The target is the archaeal large ribosomal subunit protein eL31.

Target sequence: MEKTTAKKEKKETKVKYTIPLRAAFGAKRNKRANKAVNIVNEFLLRHTKATEIKLDASLNETLWKRGIQKPPRRVTVEVVRDGDKVTASLA

Starting nanobody, numbered sequentially along the chain: QVQLQESGGGLVQPGGSLTLSCAASGYTENIYNTGWFRQAPGKENEGVAAINSKTRGTTYADSVKGRFTISRDNAKDTVYLRMNSLKPEDTAIYYCASAVYNPERLRYDEYWGQGTQVTVSS

Backbone model:
Amino acid sequence: MEKTTAKKEKKETKVKYTIPLRAAFGAKRNKRANKAVNIVNEFLLRHTKATEIKLDASLNETLWKRGIQKPPRRVTVEVVRDGDKVTASLA
Amino acid sequence: QVQLQESGGGLVQPGGSLTLSCAASGYTENIYNTGWFRQAPGKENEGVAAINSKTRGTTYADSVKGRFTISRDNAKDTVYLRMNSLKPEDTAIYYCASAVYNPERLRYDEYWGQGTQVTVSS
């Protein structure tokens, strides 16, 4: 939530989320990478109310790697708001 | 939209080598990851290798580590899988796949090639 008395301006707020990835385990092995990325994207849309989520390249790579290797049960991300958009990275 | 086309499969003897190619077309600037997957008869599809187009980072399944190399050329629209020291258990249909962000649906859509057969046999 952005609250300032100044004009419409962006306030950088760093928030961490730990996002369970258990639903990706139910997907077939070849679908897990895309499922994991979408679990994170949908979680952030829901919890930040942003209209756009940007997963930075390092986070995106890490989630996709888990479709190749054994997936972790959860991932922790750091989220920074920029207006109606948020950017997420590995915490 | 993105279209993926694999090529380079074939028959090879154990210990041999092949290089697979995955050519991408369409809106390829939105591709962040490309991966290779394979399906052997009677087995589940499994991930083999992946490369991130932005970081150039790679990862490999343990079963192929040290034998397979994934790379991306300077044109950025073709991803390669160089397979060395091939074994009969590497026999499978190999698919490339990419996830592409769809801003209208606010999710990542996945695109798959049609597959290319690799057979390792005496």
């Amino acid at each position: 939530m952005e609250k300032t008395t100044a004009k419409k301006e962006k306030k950088e707020t760093k928030v961490k989320y730990t996002i369970p990835l258990r639903a990706a385990f139910g997907a077939k092995r070849n679908k897990r990478a895309n499922k994991a990325v979408n679990i994170v994207n949908e979680f952030l849309l829901r919890h930040t109310k942003a209209t756009e989520i940007k997963l930075d390249a390092s986070l995106n790579e890490t989630l996709w790697k888990r479709g190749i290797q054994k997936p972790p049960r959860r991932v922790t991300v750091e989220v920074v708001r920029d207006g109606d958009k948020v950017t997420a990275s590995l915490a | 939209q993105v279209q993926l086309q694999e090529s380079g499969g074939g028959l090879v003897q154990p210990g041999g080598s092949l290089t697979l190619s995955c050519a991408a077309s369409g809106y390829t600037e939105n591709i962040y990851n490309t991966g290779w997957f394979r399906q052997a008869p009677g087995k589940e599809n499994e991930g083999v290798a992946a490369i991130n187009s932005k970081t150039r980072g790679t990862t490999y399944a343990d079963s192929v580590k040290g034998r397979f190399t994934i790379s991306r050329d300077n044109a950025k629209d073709t991803v390669y899988l160089r397979m060395n020291s091939l074994k009969p258990e590497d026999t499978a249909i190999y698919y490339c796949a990419s996830a592409v962000y769809n801003p209208e649906r606010l999710r990542y859509d996945e695109y798959w090639g049609q597959g290319t057969q690799v057979t390792v046999s005496s």

All structures here were computed, and every gain or loss in binding is a prediction that was not measured.

The first mutant, Ala99→Gln + Glu110→Gln in CDR3, was a better predicted binder than the starting nanobody and became the incumbent. Ala99 had only rested against the target's Trp64. Glutamine kept that contact and was long enough to hydrogen-bond to the target's Asn34 and Asn60. Gln110 gave up a salt bridge to the target's Lys31 but bonded to the backbone of neighbouring Asn30. Amides both donate and accept hydrogen bonds, which probably suited this asparagine-rich surface, though neither substitution was tested alone.

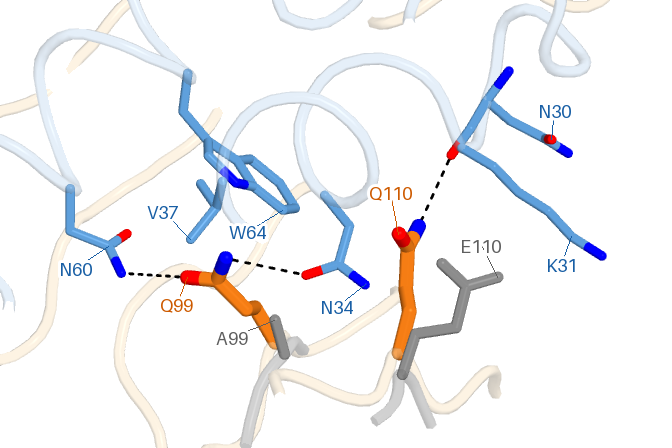
Ala99→Gln and Glu110→Gln near the target's Asn30, Lys31, Asn34, Asn60 and Trp64, with old side chains gray, new ones orange and target residues blue. Each close-up shows one of several predicted models, with close polar atoms joined by dashes; the text goes by what most predictions agree on, which may be fewer bonds.

Tyr32→Glu in CDR1 gave a better predicted binder and was carried forward. The tyrosine had lain against the target's Asn60, which the glutamate only grazed. Elsewhere, framework Phe37 regained contact with the target's Trp64, while framework hydrogen bonds to its Gln69 disappeared. These contacts do not readily explain the gain, although a negative charge may have been welcome near the target's Lys54.

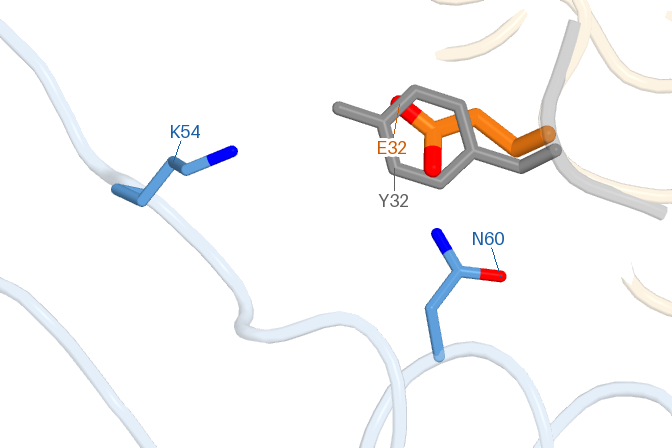
Tyr32→Glu with the target's Lys54 and Asn60.

With Asn52→Leu in CDR2 + Ala97→Thr in CDR3, the nanobody was a far poorer predicted binder. Leucine sat against the target's Glu61 as asparagine had, but offered no polar group to that acidic neighbour. Thr97 brushed the target's Ile68 instead of Trp64, and the binder's Ala50 lost touch with Trp64. Either substitution could have been responsible.

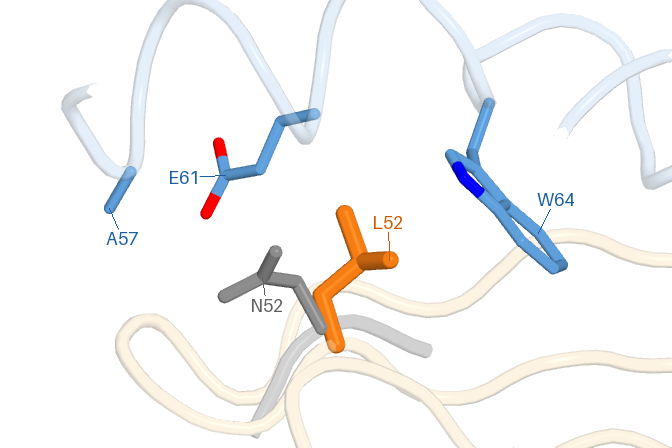
Asn52→Leu with the target's Ala57, Glu61 and Trp64.

Gly35→Thr in CDR1 + Asp109→Ser in CDR3 also made a far poorer predicted binder, and no reliable bound arrangement emerged. The original residues had made only glancing contact, Gly35 with the target's Trp64 and Asp109 with its Asn34. A branched side chain may not have fitted where glycine had been, but that remains a guess.

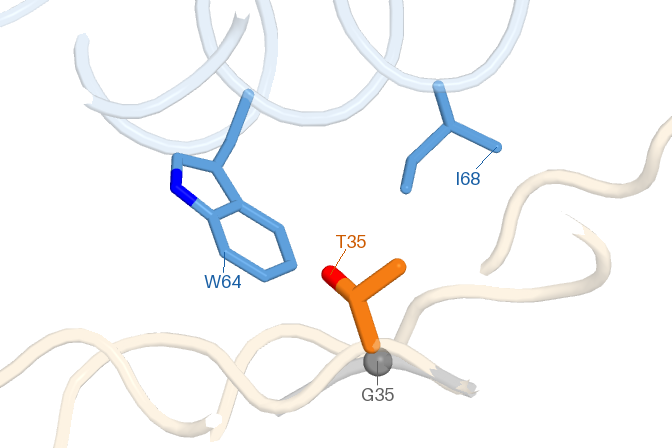
Gly35→Thr, laid onto the incumbent's pose, with the target's Trp64 and Ile68.

The CDR2 mutant Asn52→Phe + Lys54→Arg + Thr55→Ser was about level with the incumbent as a predicted binder and was not kept. Phe52 extended the existing contact with the target's Glu61 to Trp64. The binder's Lys54 had been close to the like charge of the target's own Lys54, whereas arginine hydrogen-bonded to the target backbone at Leu55. Against that, the binder's Asn33 and Tyr60 lost hydrogen bonds to the target's Asn60 and Gln69 respectively, so gains and losses may have cancelled.

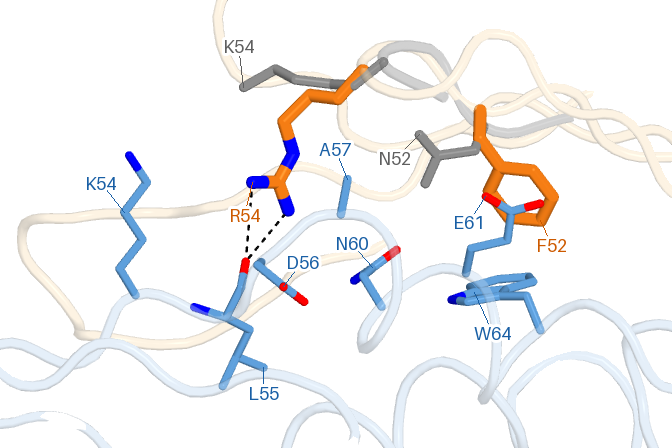
Asn52→Phe and Lys54→Arg with the target's Lys54, Leu55, Ala57, Glu61 and Trp64.

Thr55→Ser alone was neither a better nor a poorer predicted binder, and threonine stayed. Serine preserved the hydrogen bond to the target's Glu61 while losing the contact with Ala57. The threonine's methyl group apparently contributed little.

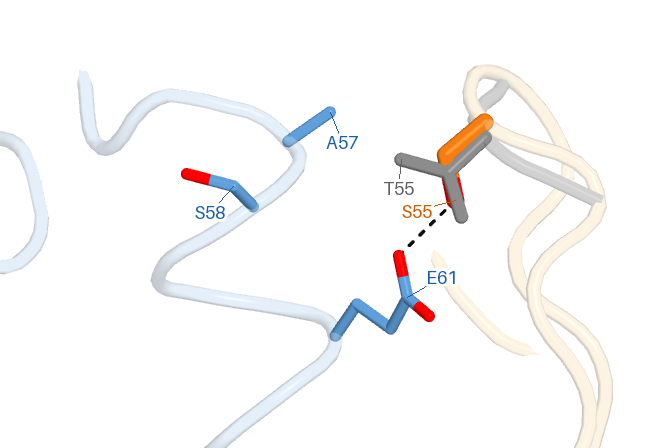
Thr55→Ser with the target's Ala57, Ser58 and Glu61.

Ala50→Leu + Asn52→Phe + Lys54→Arg, all in CDR2, produced a better predicted binder and became the incumbent. Leu50 met the same target residues as alanine, Trp64 and Ile68, with a larger nonpolar side chain. Phe52 again reached the target's Trp64, and Arg54 again bonded to its backbone at Leu55. Framework Asn45 also recovered hydrogen bonding to the target's Gln69. Since Phe52 and Arg54 had brought no gain alongside the neutral Ser55, better filling of the hydrophobic patch by Leu50 is a plausible explanation, though it may have needed the other substitutions.

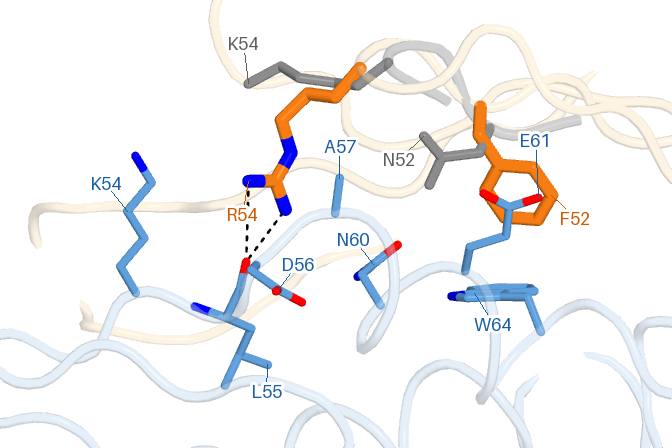
Asn52→Phe and Lys54→Arg with the target's Leu55, Ala57, Asn60, Glu61 and Trp64.

A far poorer predicted binder came from Gly57→Pro + Thr59→Glu in CDR2 + Asp109→His in CDR3. Thr59 had rested against the target's Lys65 and Ile68. In the shifted pose of this mutant, Glu59 lay next to the target's Glu61, where charge repulsion would be expected. Proline lost glycine's faint contact with that same glutamate and may have strained the loop, while His109 remained marginal to the interface.

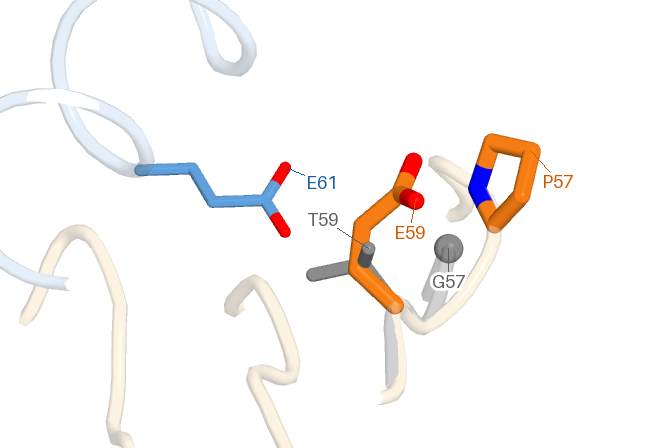
Gly57→Pro and Thr59→Glu near the target's Glu61, with the old binder laid onto the new pose.

Glu104→Lys in CDR3 left an essentially equivalent predicted binder and was not adopted. Neither side chain made lasting contact with the target, which is probably why even a charge reversal went unnoticed.

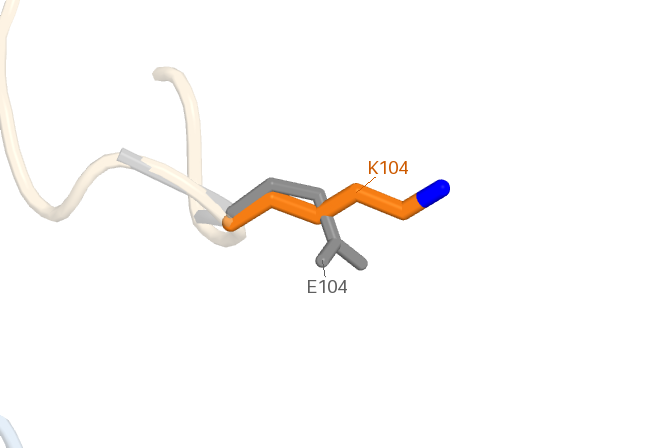
Glu104→Lys, with no target residue close enough to be drawn.

Leu50→Met + Phe52→Leu + Tyr108→Ser yielded a far poorer predicted binder that could not be placed on the target with confidence. In the incumbent, CDR3's Tyr108 lay against the target's Val37, Asn38, Asn41 and Leu55, and its backbone bonded to Asn34 and Asn38. Serine could hardly fill that space, but both CDR2 residues covering the target's Trp64 had changed too, so the cause was not isolated.

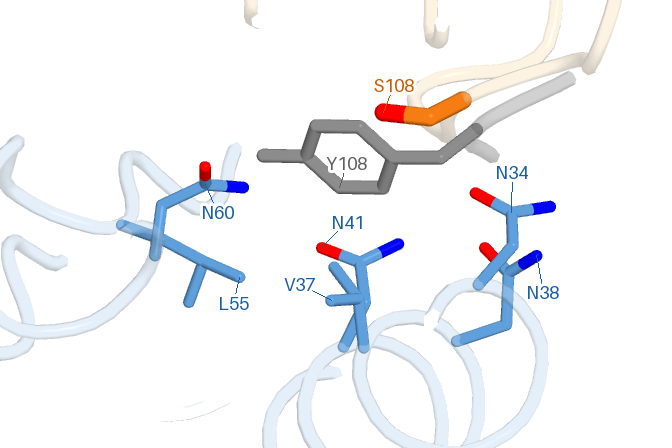
Tyr108→Ser, laid onto the incumbent's pose, with the target's Asn34, Val37, Asn38, Asn41 and Leu55.

Phe52→Leu by itself was a far poorer predicted binder. Where the ring had spanned the target's Glu61 and Trp64, leucine contacted Ala57 instead, and the hydrogen bonds from framework Asn45 to the target's Gln69 were lost. Hydrophobicity alone was evidently insufficient, and a flat aromatic face probably fitted better. This substitution may also have contributed to the losses in the earlier mutants containing Leu52.

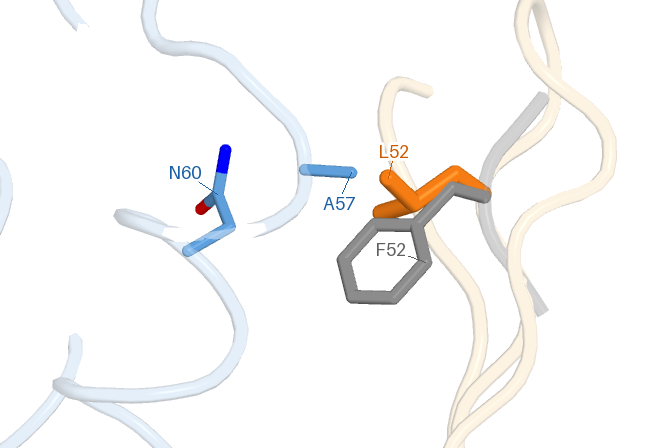
Phe52→Leu near the target's Ala57 and Asn60, with the old binder laid onto the new pose.

The mutant Leu50→Tyr + Asp109→Gln was a poorer predicted binder. Tyrosine still touched the target's Trp64 and Ile68, but the binder's Thr59 came away from Ile68, and framework hydrogen bonding to the target's Gln69 was reduced. Gln109 stayed as peripheral as the aspartate. The bulky ring may have crowded its neighbours, though an effect of position 109 cannot be excluded.

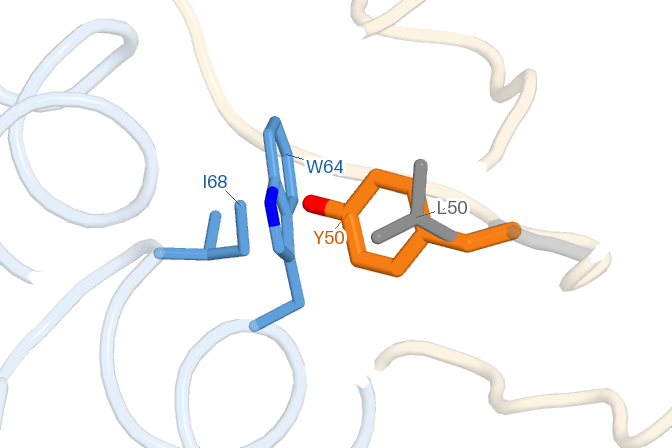
Leu50→Tyr with the target's Trp64 and Ile68.

Phe52→Trp + Arg107→Tyr + Tyr108→Phe likewise resulted in a poorer predicted binder. Trp52 kept the contacts with the target's Glu61 and Trp64 and added Asn60, but the binder's Glu32, Thr55 and Thr59 all lost packing, perhaps displaced by the larger ring. In CDR3, Tyr107 exchanged a salt bridge to the target's Glu42 for contact with Asn38. Phe108 retained the backbone hydrogen bonds and most of the tyrosine's packing, missing the target's Asn41. Any of these changes could have mattered.

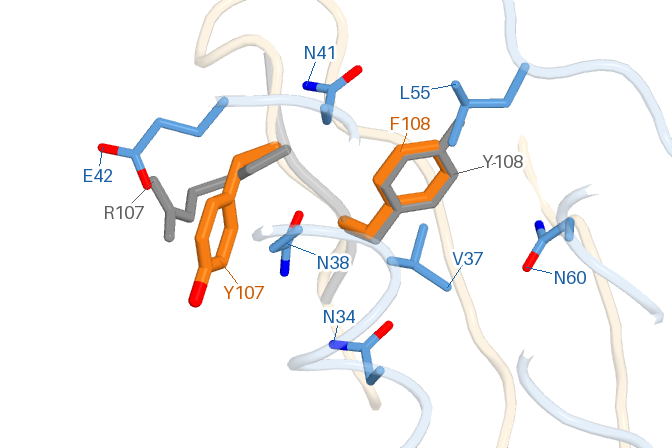
Arg107→Tyr and Tyr108→Phe with the target's Val37, Asn38, Asn41, Glu42 and Leu55.

Asn33→Phe in CDR1 + Tyr108→Gln made the nanobody a far poorer predicted binder, with no dependable model of the complex. Asn33 had sat against the target's Trp64, where there may have been no room for another ring. Glutamine, meanwhile, removed the aromatic surface facing the target's Val37 and Leu55. Both mutants lacking a ring at 108 lost a credible pose, which is suggestive, although both carried other substitutions.

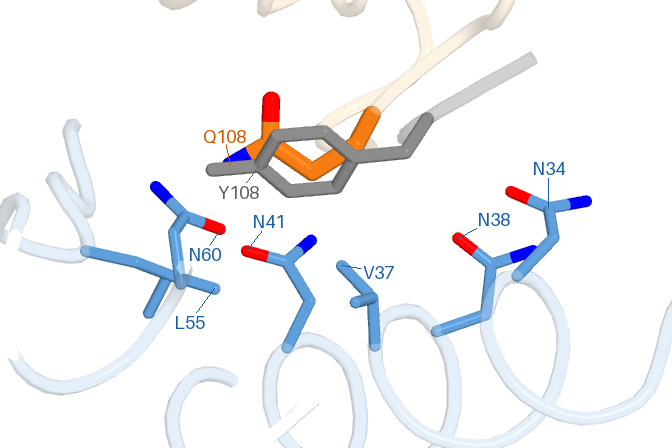
Tyr108→Gln with the target's Asn34, Val37, Asn38, Asn41 and Leu55.

For Leu50→Ile + Phe52→Gly + Leu106→Phe, the result was a far poorer predicted binder. Ile50 held on to the target's Trp64 and Ile68 and added Lys65, but Gly52 lost Trp64 and scarcely reached Glu61. In CDR3, Phe106 kept the backbone hydrogen bond to the target's Asn41 while trading its nonpolar Leu45 for charged Glu52. Removing the binder's ring at 52 is a likely contributor, given the result with leucine alone.

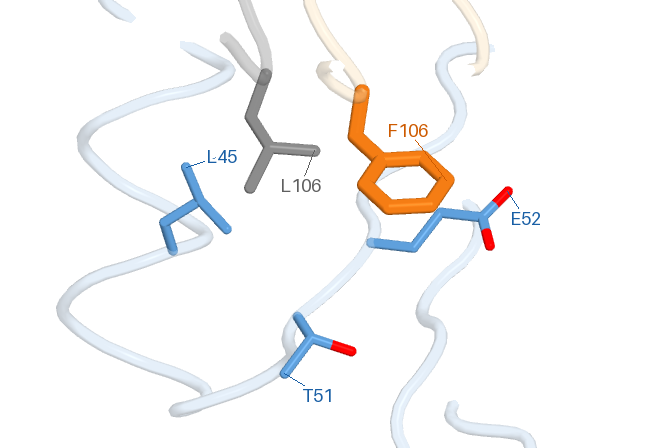
Leu106→Phe with the target's Leu45, Thr51 and Glu52.

Phe52→Met + Arg54→Met + Tyr101→Arg proved a far poorer predicted binder. Met52 touched the target's Ala57, Asn60 and Glu61 but missed Trp64, and Met54 could not reproduce arginine's hydrogen bond to the target backbone. In CDR3, Tyr101 had only skimmed the target's Ile53. Its replacement formed a salt bridge with the target's Glu52 but also approached the positive Lys54, which may have offset the benefit.

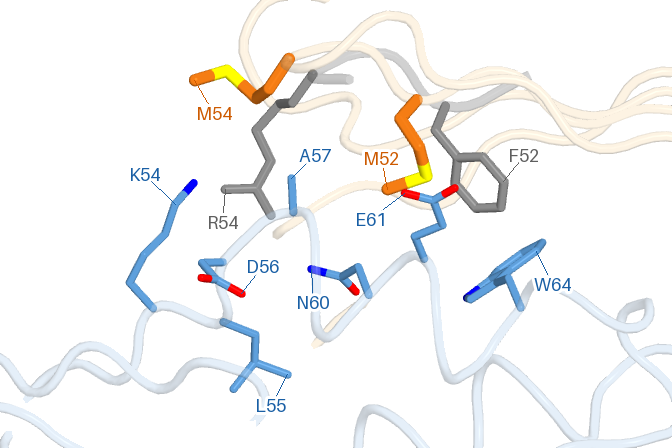
Phe52→Met and Arg54→Met with the target's Leu55, Ala57, Asn60, Glu61 and Trp64.

Glu32→Tyr + Phe52→Asn + Arg107→Lys gave a far poorer predicted binder. Lys107 preserved the salt bridge to the target's Glu42, so the two returns to starting residues are the likelier causes. Tyr32 made only light contact with the target's Leu55 and Asn60, Asn52 touched Glu61 without reaching Trp64, and the binder's Arg54 lost its hydrogen bond to the target backbone.

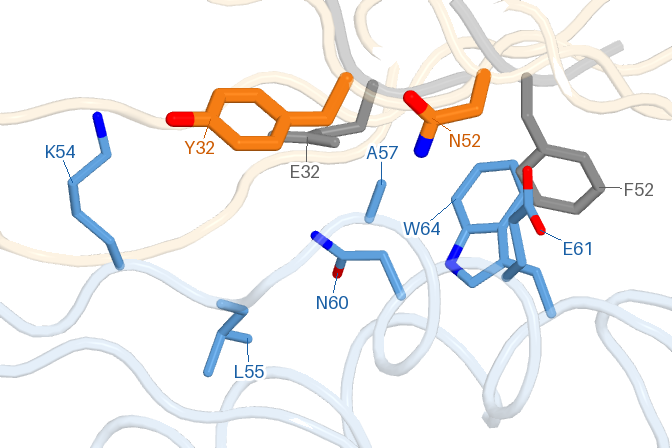
Glu32→Tyr and Phe52→Asn with the target's Leu55, Asn60, Glu61 and Trp64.

The best design overall carried Tyr32→Glu + Ala50→Leu + Asn52→Phe + Lys54→Arg + Ala99→Gln + Glu110→Gln. It was a far better predicted binder than the starting nanobody, and its interface was modelled with confidence.

Final sequence: QVQLQESGGGLVQPGGSLTLSCAASGYTENIENTGWFRQAPGKENEGVALIFSRTRGTTYADSVKGRFTISRDNAKDTVYLRMNSLKPEDTAIYYCASQVYNPERLRYDQYWGQGTQVTVSS

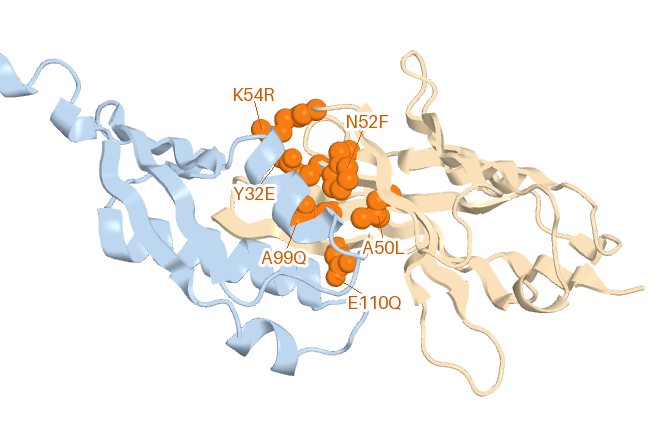
The whole final complex, with the target pale blue, the binder pale orange and side chains that differ from the start as orange spheres.

For this target, the predictions favor well-fitted cover of Trp64 and Ile68, with leucine at binder position 50 and phenylalanine at 52. Position 52 has the most direct evidence, since changing it to leucine alone was very costly. They also appear to favor an aromatic residue, preferably tyrosine, at 108 against the target's Val37 and Leu55.

Around these nonpolar contacts, the favored design used glutamines at 99 and 110 to hydrogen-bond with the target's asparagine-rich surface, Arg54 to reach the target backbone, and a positive residue at 107 opposite the target's Glu42. Glutamate was preferred to tyrosine at 32, either threonine or serine served at 55, and position 104 tolerated a charge reversal.

The predictions argue against leucine at 52. Less firmly, because these came in combinations, they argue against other replacements for Phe52, losing the ring at 108, adding bulk at 33 or 35, a ring at 50, and an acidic residue at 59 near the target's Glu61.